Designing a Minibinder for a Ruminococcus Sigma-70 Region 4 Protein

The target is an RNA polymerase sigma-70 region 4 domain-containing protein from Ruminococcus, possibly just one domain of it. The site is a helical surface that mixes hydrophobic and polar side chains.

Target sequence: MTTTDEVKDYLRQAYKLDRRLQREQRKLEQLQSKVRYVSPSFEGMGGHGSDDKMSKAVADIIERTQRVQELTATYTARYGEIEQAIHSLHDDVLEEVLELRYLQYLKWDKIAERMNYTERHITRLHGIALKKMSVNVLECHP

Starting binder, 81 residues: QSEREKKKRFFREMFQREWAFFLRMAKKAAEKGSFNSGPFLSLFLELLALSEKFQRNGNDEKSFQEFMRAVDRFKKELKKQ

Backbone model:
């Protein structure tokens, strides 16, 4: 059975994956930066004694790169699924509220500003959209 | 489907195969200590940046060709070892 809370959890998956992907990308950037910084500047540290450290750094970068690629594929697939589910409402206004909230990650005040509505009106439209989504999900599962 | 989407899918598929092969080569080279030379490290980091650019640009031909030119340079440097 699908409630509006379950619909919200479904719609939030893109945001959760985006946040995790951004975190993993920052970790990868940090690893890459360390390698660039260390390679030309640590001549006084004994030169070739860093073979083991460089091999580990490259391996860590490779592992993190593969993790980022896997998350990117997951995020892209889930984003597309959620986008299609939102478009199944066939209501331009309700779709825009959900898209701005769950695919562009805007806060309610920014959505209200963007659409030229009050926050209270946006919240009402959001409730209507979630209810329609819960019906559409139920209809797709015979 | 459009001609544009067909080309993007083609380049994405080719990229996935070359990228997997590149990562395997790089891991083995790192285990052998090949990354002590400056050319390998700089090419490796360039390839990582070009792979990200290819994804960002939507798997377009121009970004793919840049990536493949860098792969060829990496392979050539590896053969010198």
């Amino acid at each position: 059975m699908t409630t509006t809370d379950e619909v919200k959890d479904y719609l939030r998956q893109a945001y959760k994956l985006d946040r995790r992907l951004q975190r993993e990308q920052r970790k990868l950037e940090q690893l890459q930066s360390k390698v660039r910084y260390v390679s030309p500047s640590f001549e006084g540290m004994g030169g070739h004694g860093s073979d083991d450290k460089m091999s580990k750094a490259v391996a860590d970068i490779i592992e993190r790169t593969q993790r980022v690629q896997e998350l990117t594929a997951t995020y892209t697939a889930r984003y597309g699924e959620i986008e299609q589910a939102i478009h199944s409402l066939h209501d331009d206004v309700l779709e825009e509220v959900l898209e701005l909230r769950y695919l562009q990650y805007l806060k309610w005040d920014k959505i209200a500003e963007r659409m030229n509505y009050t926050e209270r009106h946006i919240t009402r439209l959001h409730g209507i959209a979630l209810k329609k989504m819960s019906v559409n999900v139920l209809e797709c599962h015979p | 489907q459009s001609e544009r989407e067909k080309k993007k899918r083609f380049f994405r598929e080719m990229f996935q195969r070359e990228w997997a092969f590149f990562l395997r080569m790089a891991k083995k080279a790192a285990e052998k200590g090949s990354f002590n030379s400056g050319p390998f490290l700089s090419l490796f980091l360039e390839l990582l940046a070009l792979s990200e650019k290819f994804q960002r640009n939507g798997n377009d031909e121009k970004s793919f060709q840049e990536f493949m030119r860098a792969v060829d340079r990496f392979k050539k440097e590896l053969k010198k070892q």

The binder meets the site with its first two helices and the loop between them. Every substitution is in the binder, and each design is made from the running best and compared with it. All structures and binding effects here are predicted by computer, not measured in a laboratory.

1. What follows from changing lysine 8 to arginine, glycine 38 to arginine and glutamate 46 to aspartate, where none of the old residues steadily touches the target? Computed binding goes up, and all three substitutions carry forward. Asp46, in helix 2, forms a salt bridge with target Arg36, while Arg38 brushes the target and Arg8 makes no steady contact. The charge pair may explain the gain, but no substitution is tested alone.

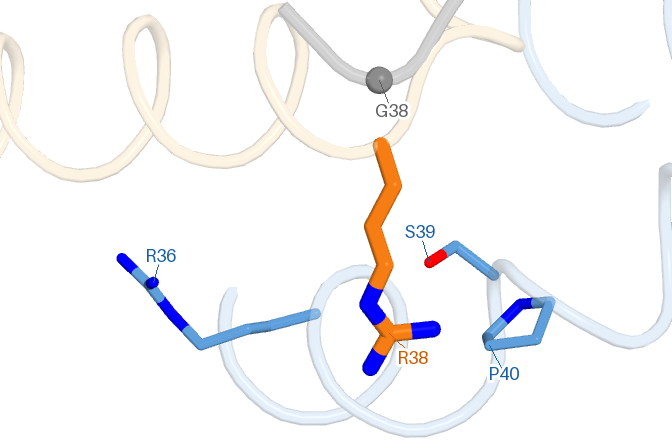
Glycine 38 to arginine near target Arg36, Ser39 and Pro40, with the old residue gray, the new one orange and the target's residues blue. Here and below, any dashes link polar atoms that lie close in one sampled model; the description keeps to bonds found in a majority of the models.

2. Loop residue Asn36 of the binder hydrogen-bonds to target Asp51, so what does asparagine 36 to lysine do? The prediction is essentially unchanged, and the running best stays. Lysine forms a salt bridge with the same aspartate, probably just trading one polar contact for another.

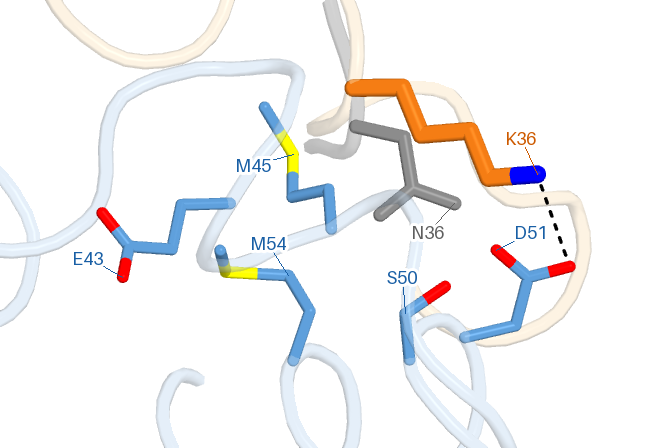
Asparagine 36 to lysine near target Asp51 and Met54.

3. How does alanine 30 to glutamate fare, given that this helix 1 alanine rests on target Val58 and bonds to Ser55 through its backbone? It comes out level in the prediction and is not kept. Glutamate packs against and hydrogen-bonds to target Ser55, but the Val58 contact goes, so the effects may cancel.

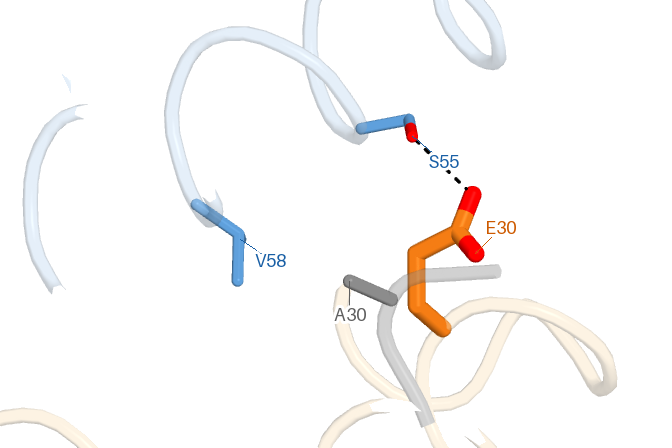
Alanine 30 to glutamate beside target Ser55 and Val58.

4. In helix 2, Leu48 now only grazes target Gln32, Ile61 and Thr65; what happens with leucine 48 to threonine? The result is a predicted gain, and this becomes the running best. Threonine hydrogen-bonds to target Gln32 and packs against Ile61. With both a hydroxyl and a methyl group, it seems suited to a spot where polar and hydrophobic surfaces meet.

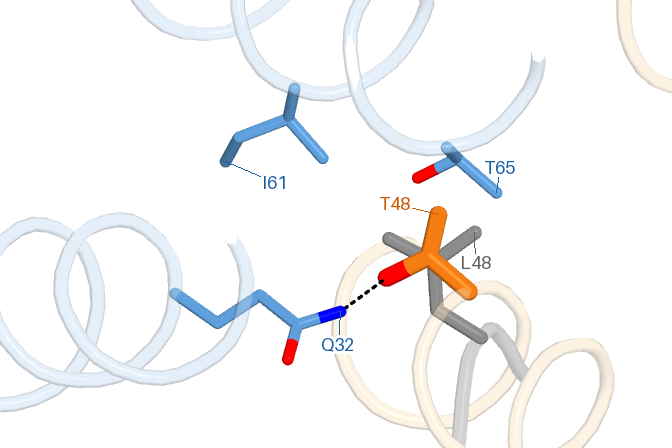
Leucine 48 to threonine among target Gln32, Ile61 and Thr65.

5. What about phenylalanine 15 to methionine, threonine 48 to isoleucine and alanine 49 to isoleucine together? Phe15, in helix 1, lies against target Gln69, Thr48 engages Gln32 and Ile61, and Ala49 skims Gln32. The design is inferior by the score and is dropped. Met15 makes no steady contact, Ile48 keeps the packing but cannot form the hydrogen bond, and Ile49 adds little. Either missing contact could be responsible.

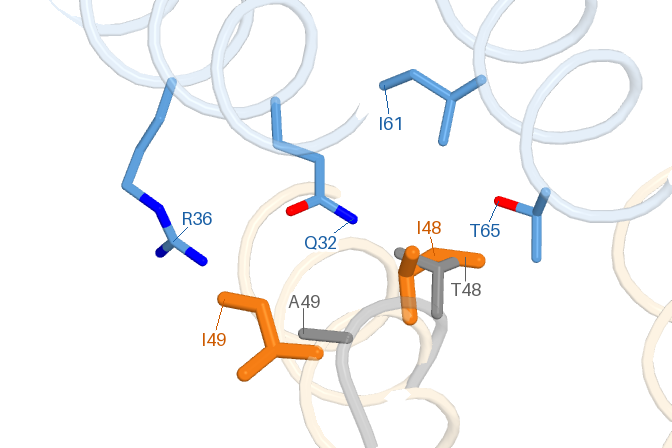
Threonine 48 to isoleucine and alanine 49 to isoleucine near target Gln32, Arg36, Ile61 and Thr65.

6. Does glutamate 5 to glutamine matter, at a helix 1 position with no steady target contact? Computed binding goes down, so glutamate stays. Glutamine makes no steady contact either. Binder Phe35 loses its packing on target Met54, but the contacts offer no clear link to the substitution.

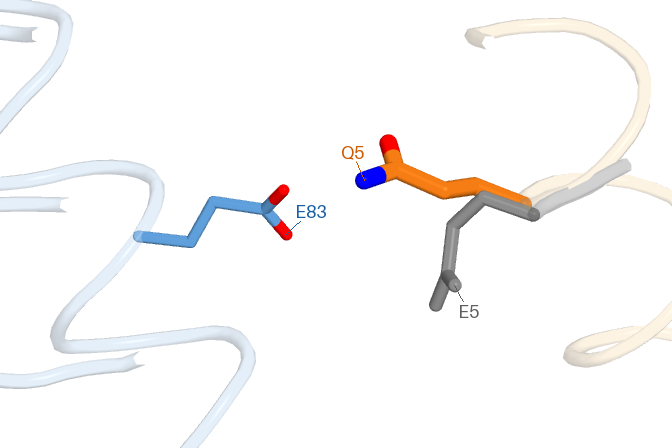
Glutamate 5 to glutamine with target Glu83, the old binder overlaid on the new pose.

7. Leu45, in helix 2, sits against target Val35 and Arg36; how does leucine 45 to arginine compare? It comes out far behind in the prediction and is discarded. The binder can no longer be placed on the target with confidence. A charged group is probably a poor substitute for leucine against valine, and here it would also approach another arginine.

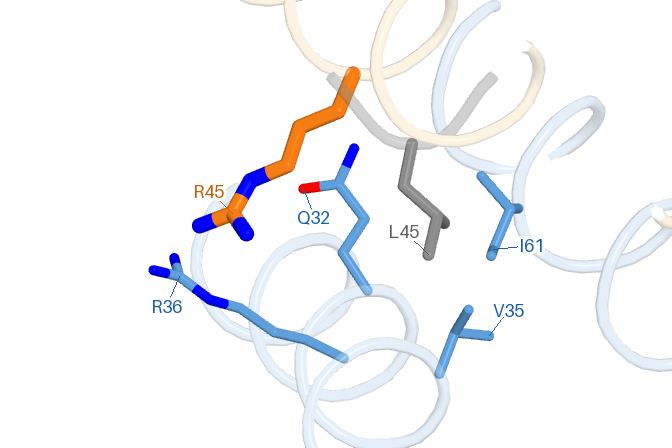
Leucine 45 to arginine near target Gln32, Val35, Arg36 and Ile61.

8. What is the effect of alanine 30 to lysine, leucine 45 to glutamate and aspartate 46 to asparagine? Ala30 lightly touches target Ser55 and Val58, Leu45 covers Val35 and Arg36, and Asp46 pairs with Arg36. The predicted loss is large, and the running best stands. No reliable binding arrangement emerges. Position 45 may need hydrophobic packing that neither charge supplies, although removing Asp46's charge or adding Lys30 could contribute.

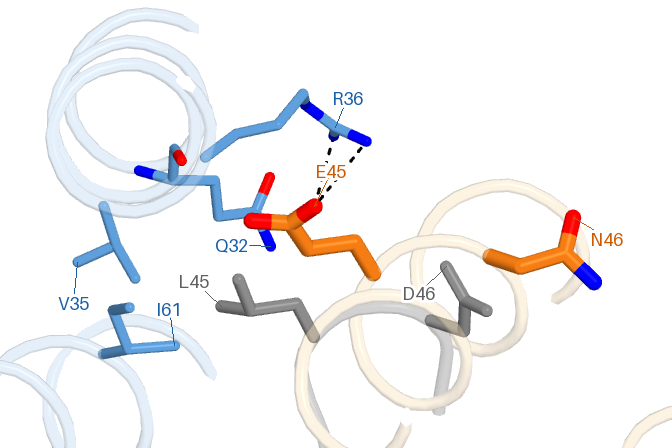
Leucine 45 to glutamate and aspartate 46 to asparagine near target Val35 and Arg36.

9. Phe44, in helix 2, spans target Val58, Ile61 and Ile62, so what comes of phenylalanine 44 to alanine? This design falls behind in the prediction and is set aside. Alanine makes no steady contact, and binder Phe22 now packs against target Ile62. That rearrangement apparently cannot replace a large ring covering the hydrophobic patch.

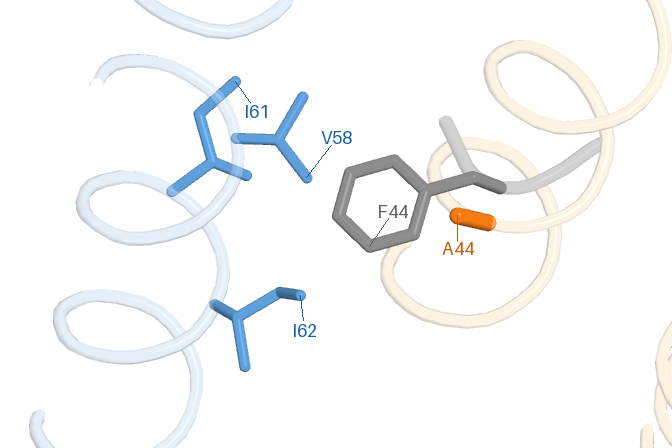
Phenylalanine 44 to alanine facing target Val58, Ile61 and Ile62.

10. How do alanine 30 to glutamate, phenylalanine 44 to leucine and glutamine 55 to glutamate act together? Ala30 grazes target Ser55 and Val58, Phe44 covers the hydrophobic patch, and Gln55, in helix 2, rests on target Thr72. Computed binding drops sharply, and none is kept. The model finds no dependable placement for the binder. Glu30 made little difference in design 3, so suspicion falls on the lost ring or the new charge at 55, without separating them.

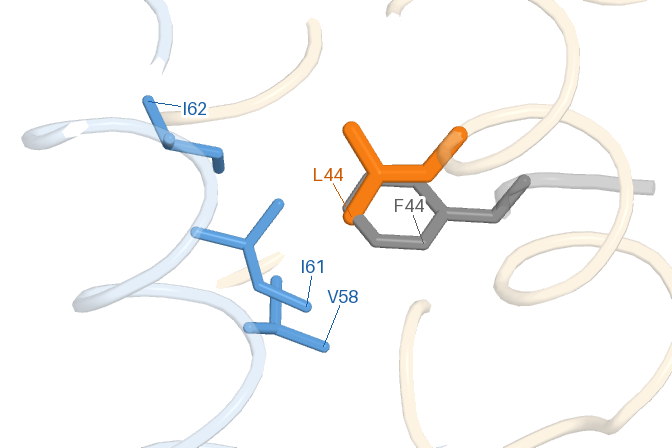
Phenylalanine 44 to leucine facing target Val58, Ile61 and Ile62.

11. With Phe15 lying against target Gln69, what does phenylalanine 15 to lysine bring? It brings a predicted loss, so phenylalanine remains. Lysine hardly reaches that glutamine. A flat ring probably offers a better packing surface than a flexible chain, which also fits methionine's loss of contact in design 5.

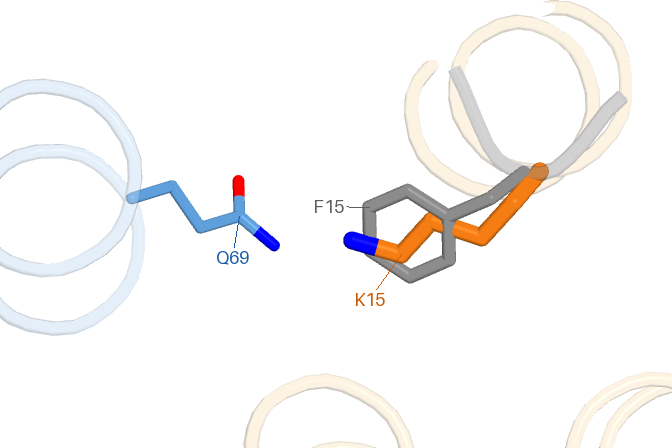
Phenylalanine 15 to lysine beside target Gln69.

12. Glu52, in helix 2, packs against target Gln25 and Leu28 and lies near Glu29; what follows from glutamate 52 to isoleucine? The design comes out far ahead in the prediction and becomes the running best. Isoleucine packs against target Thr65 and Val68, and binder Thr48 also settles against Thr65. The gain likely combines relief of repulsion between glutamates with new hydrophobic contact.

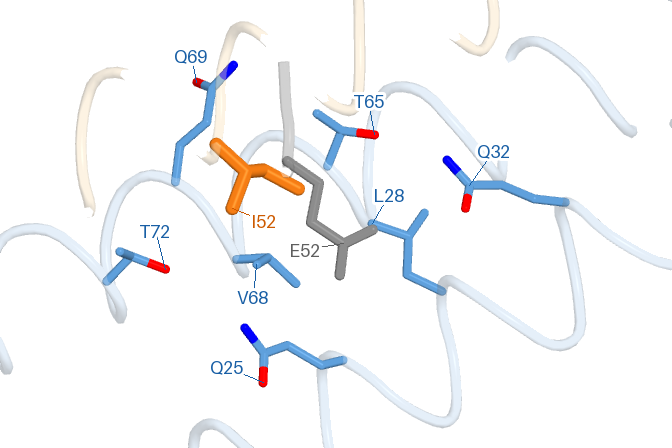
Glutamate 52 to isoleucine near target Gln25, Leu28, Thr65 and Val68.

13. What results from glutamine 16 to leucine, serine 42 to isoleucine and glutamine 55 to asparagine? Gln16, in helix 1, has no steady contact, Ser42 brushes target Arg36, and Gln55 lies against target Gln69, Thr72 and Ala73. The design is far inferior by the score and is dropped. The binder shifts, with Leu16 on target Thr72, Ala73 and Thr76, while Ile42 and Asn55 make only glancing contact. The shift may be the cost, but this design cannot assign its cause.

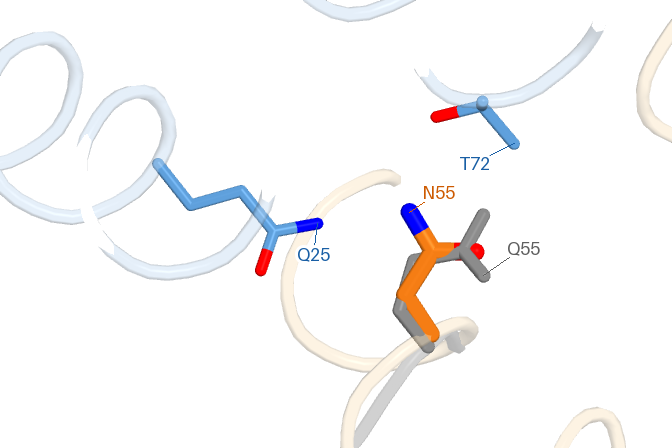
Glutamine 55 to asparagine near target Gln25 and Thr72, the old binder overlaid on the new pose.

14. And what does glutamine 16 to leucine do alone, replacing a residue with no steady contact? Computed binding falls steeply, so Gln16 stays. Leucine again packs against target Thr72, Ala73 and Thr76, and the binder shifts. Binder Phe15, Trp19 and Leu23 lose their contacts with target Gln69, Gln66 and Ile62, respectively. This substitution suffices for a large predicted loss, probably because the new contact draws helix 1 out of a better position.

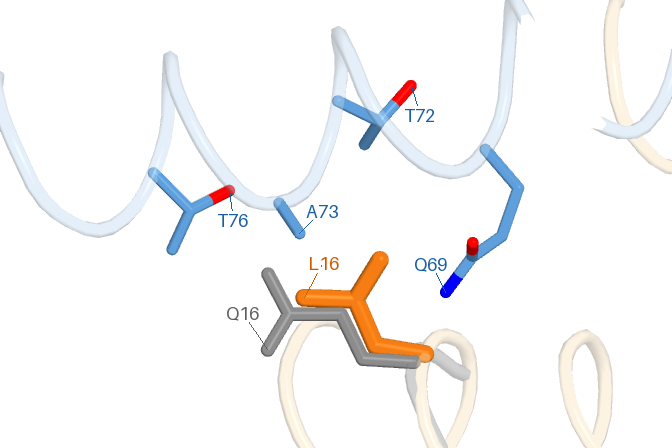
Glutamine 16 to leucine near target Gln69, Thr72, Ala73 and Thr76, the old binder overlaid on the new pose.

15. How does glutamate 5 to glutamine fare in the present running best, where Glu5 still has no steady target contact? The score is about the same, and the substitution is not adopted. Glutamine also stays clear of the target. The loss in design 6 may therefore reflect that earlier binder or variability in the prediction.

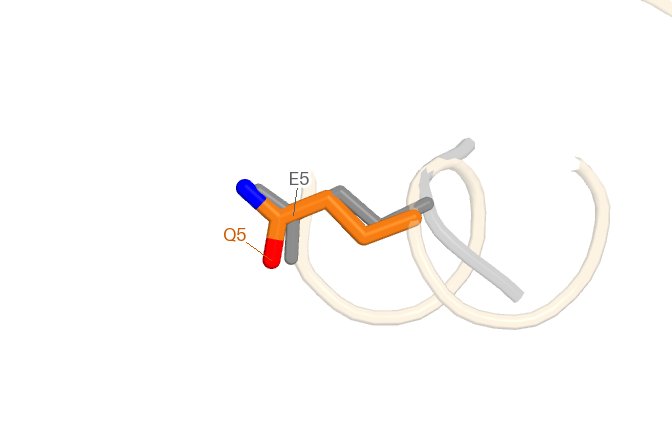
Glutamate 5 to glutamine, with no target residue close enough to draw.

16. What happens with tryptophan 19 to lysine, asparagine 36 to glycine and arginine 56 to glutamine? Trp19, in helix 1, covers target Thr65, Gln66 and Gln69, while Asn36 skims target Met54 and Arg56 skims Thr72 and Thr76. The prediction puts this design behind, and the running best holds. Lys19 keeps only the Gln69 contact, Gly36 has no steady partner, and Gln56 hydrogen-bonds to target Gln25 and Thr72. Losing the broad tryptophan ring plausibly outweighs those bonds, though its effect is not isolated.

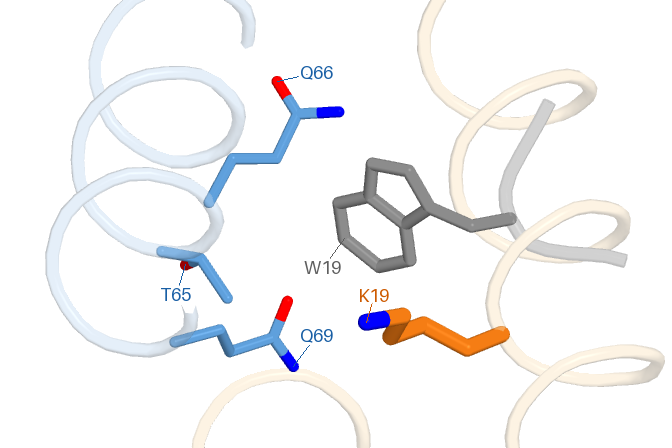
Tryptophan 19 to lysine beside target Thr65, Gln66 and Gln69.

The overall best is design 12, which comes out far ahead of the start in the prediction and has a confidently modelled interface. It carries Arg8, Arg38, Asp46, Thr48 and Ile52.

Final sequence: QSEREKKRRFFREMFQREWAFFLRMAKKAAEKGSFNSRPFLSLFLDLTALSIKFQRNGNDEKSFQEFMRAVDRFKKELKKQ

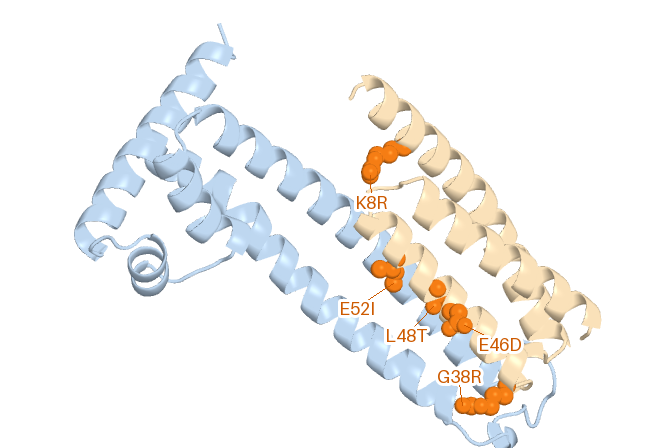
The final complex, with the target pale blue, the binder pale orange and side chains that differ from the start as orange spheres.

The predictions favor a hydrophobic face on binder helix 2: a large ring at 44 over target Val58, Ile61 and Ile62, leucine at 45 against Gln32 and Arg36, and isoleucine at 52 on Thr65 and Val68. On helix 1, they favor Phe15 against target Gln69 and, less certainly, Trp19 across Thr65, Gln66 and Gln69. Binder Leu23, Phe35 and Leu41 add packing, though none is varied.

Among polar residues, the predictions favor threonine at 48, whose hydroxyl reaches target Gln32. Binder Gln55 and the Arg38 and Asp46 pair are reasonable to keep, but none is tested alone, and the Asp46 salt bridge is not among the final model's main contacts. The predictions argue against a charge at 45, glutamate at 52, lysine at 15, a small residue at 44, and leucine at 16, where added contact comes with a shift of the binder.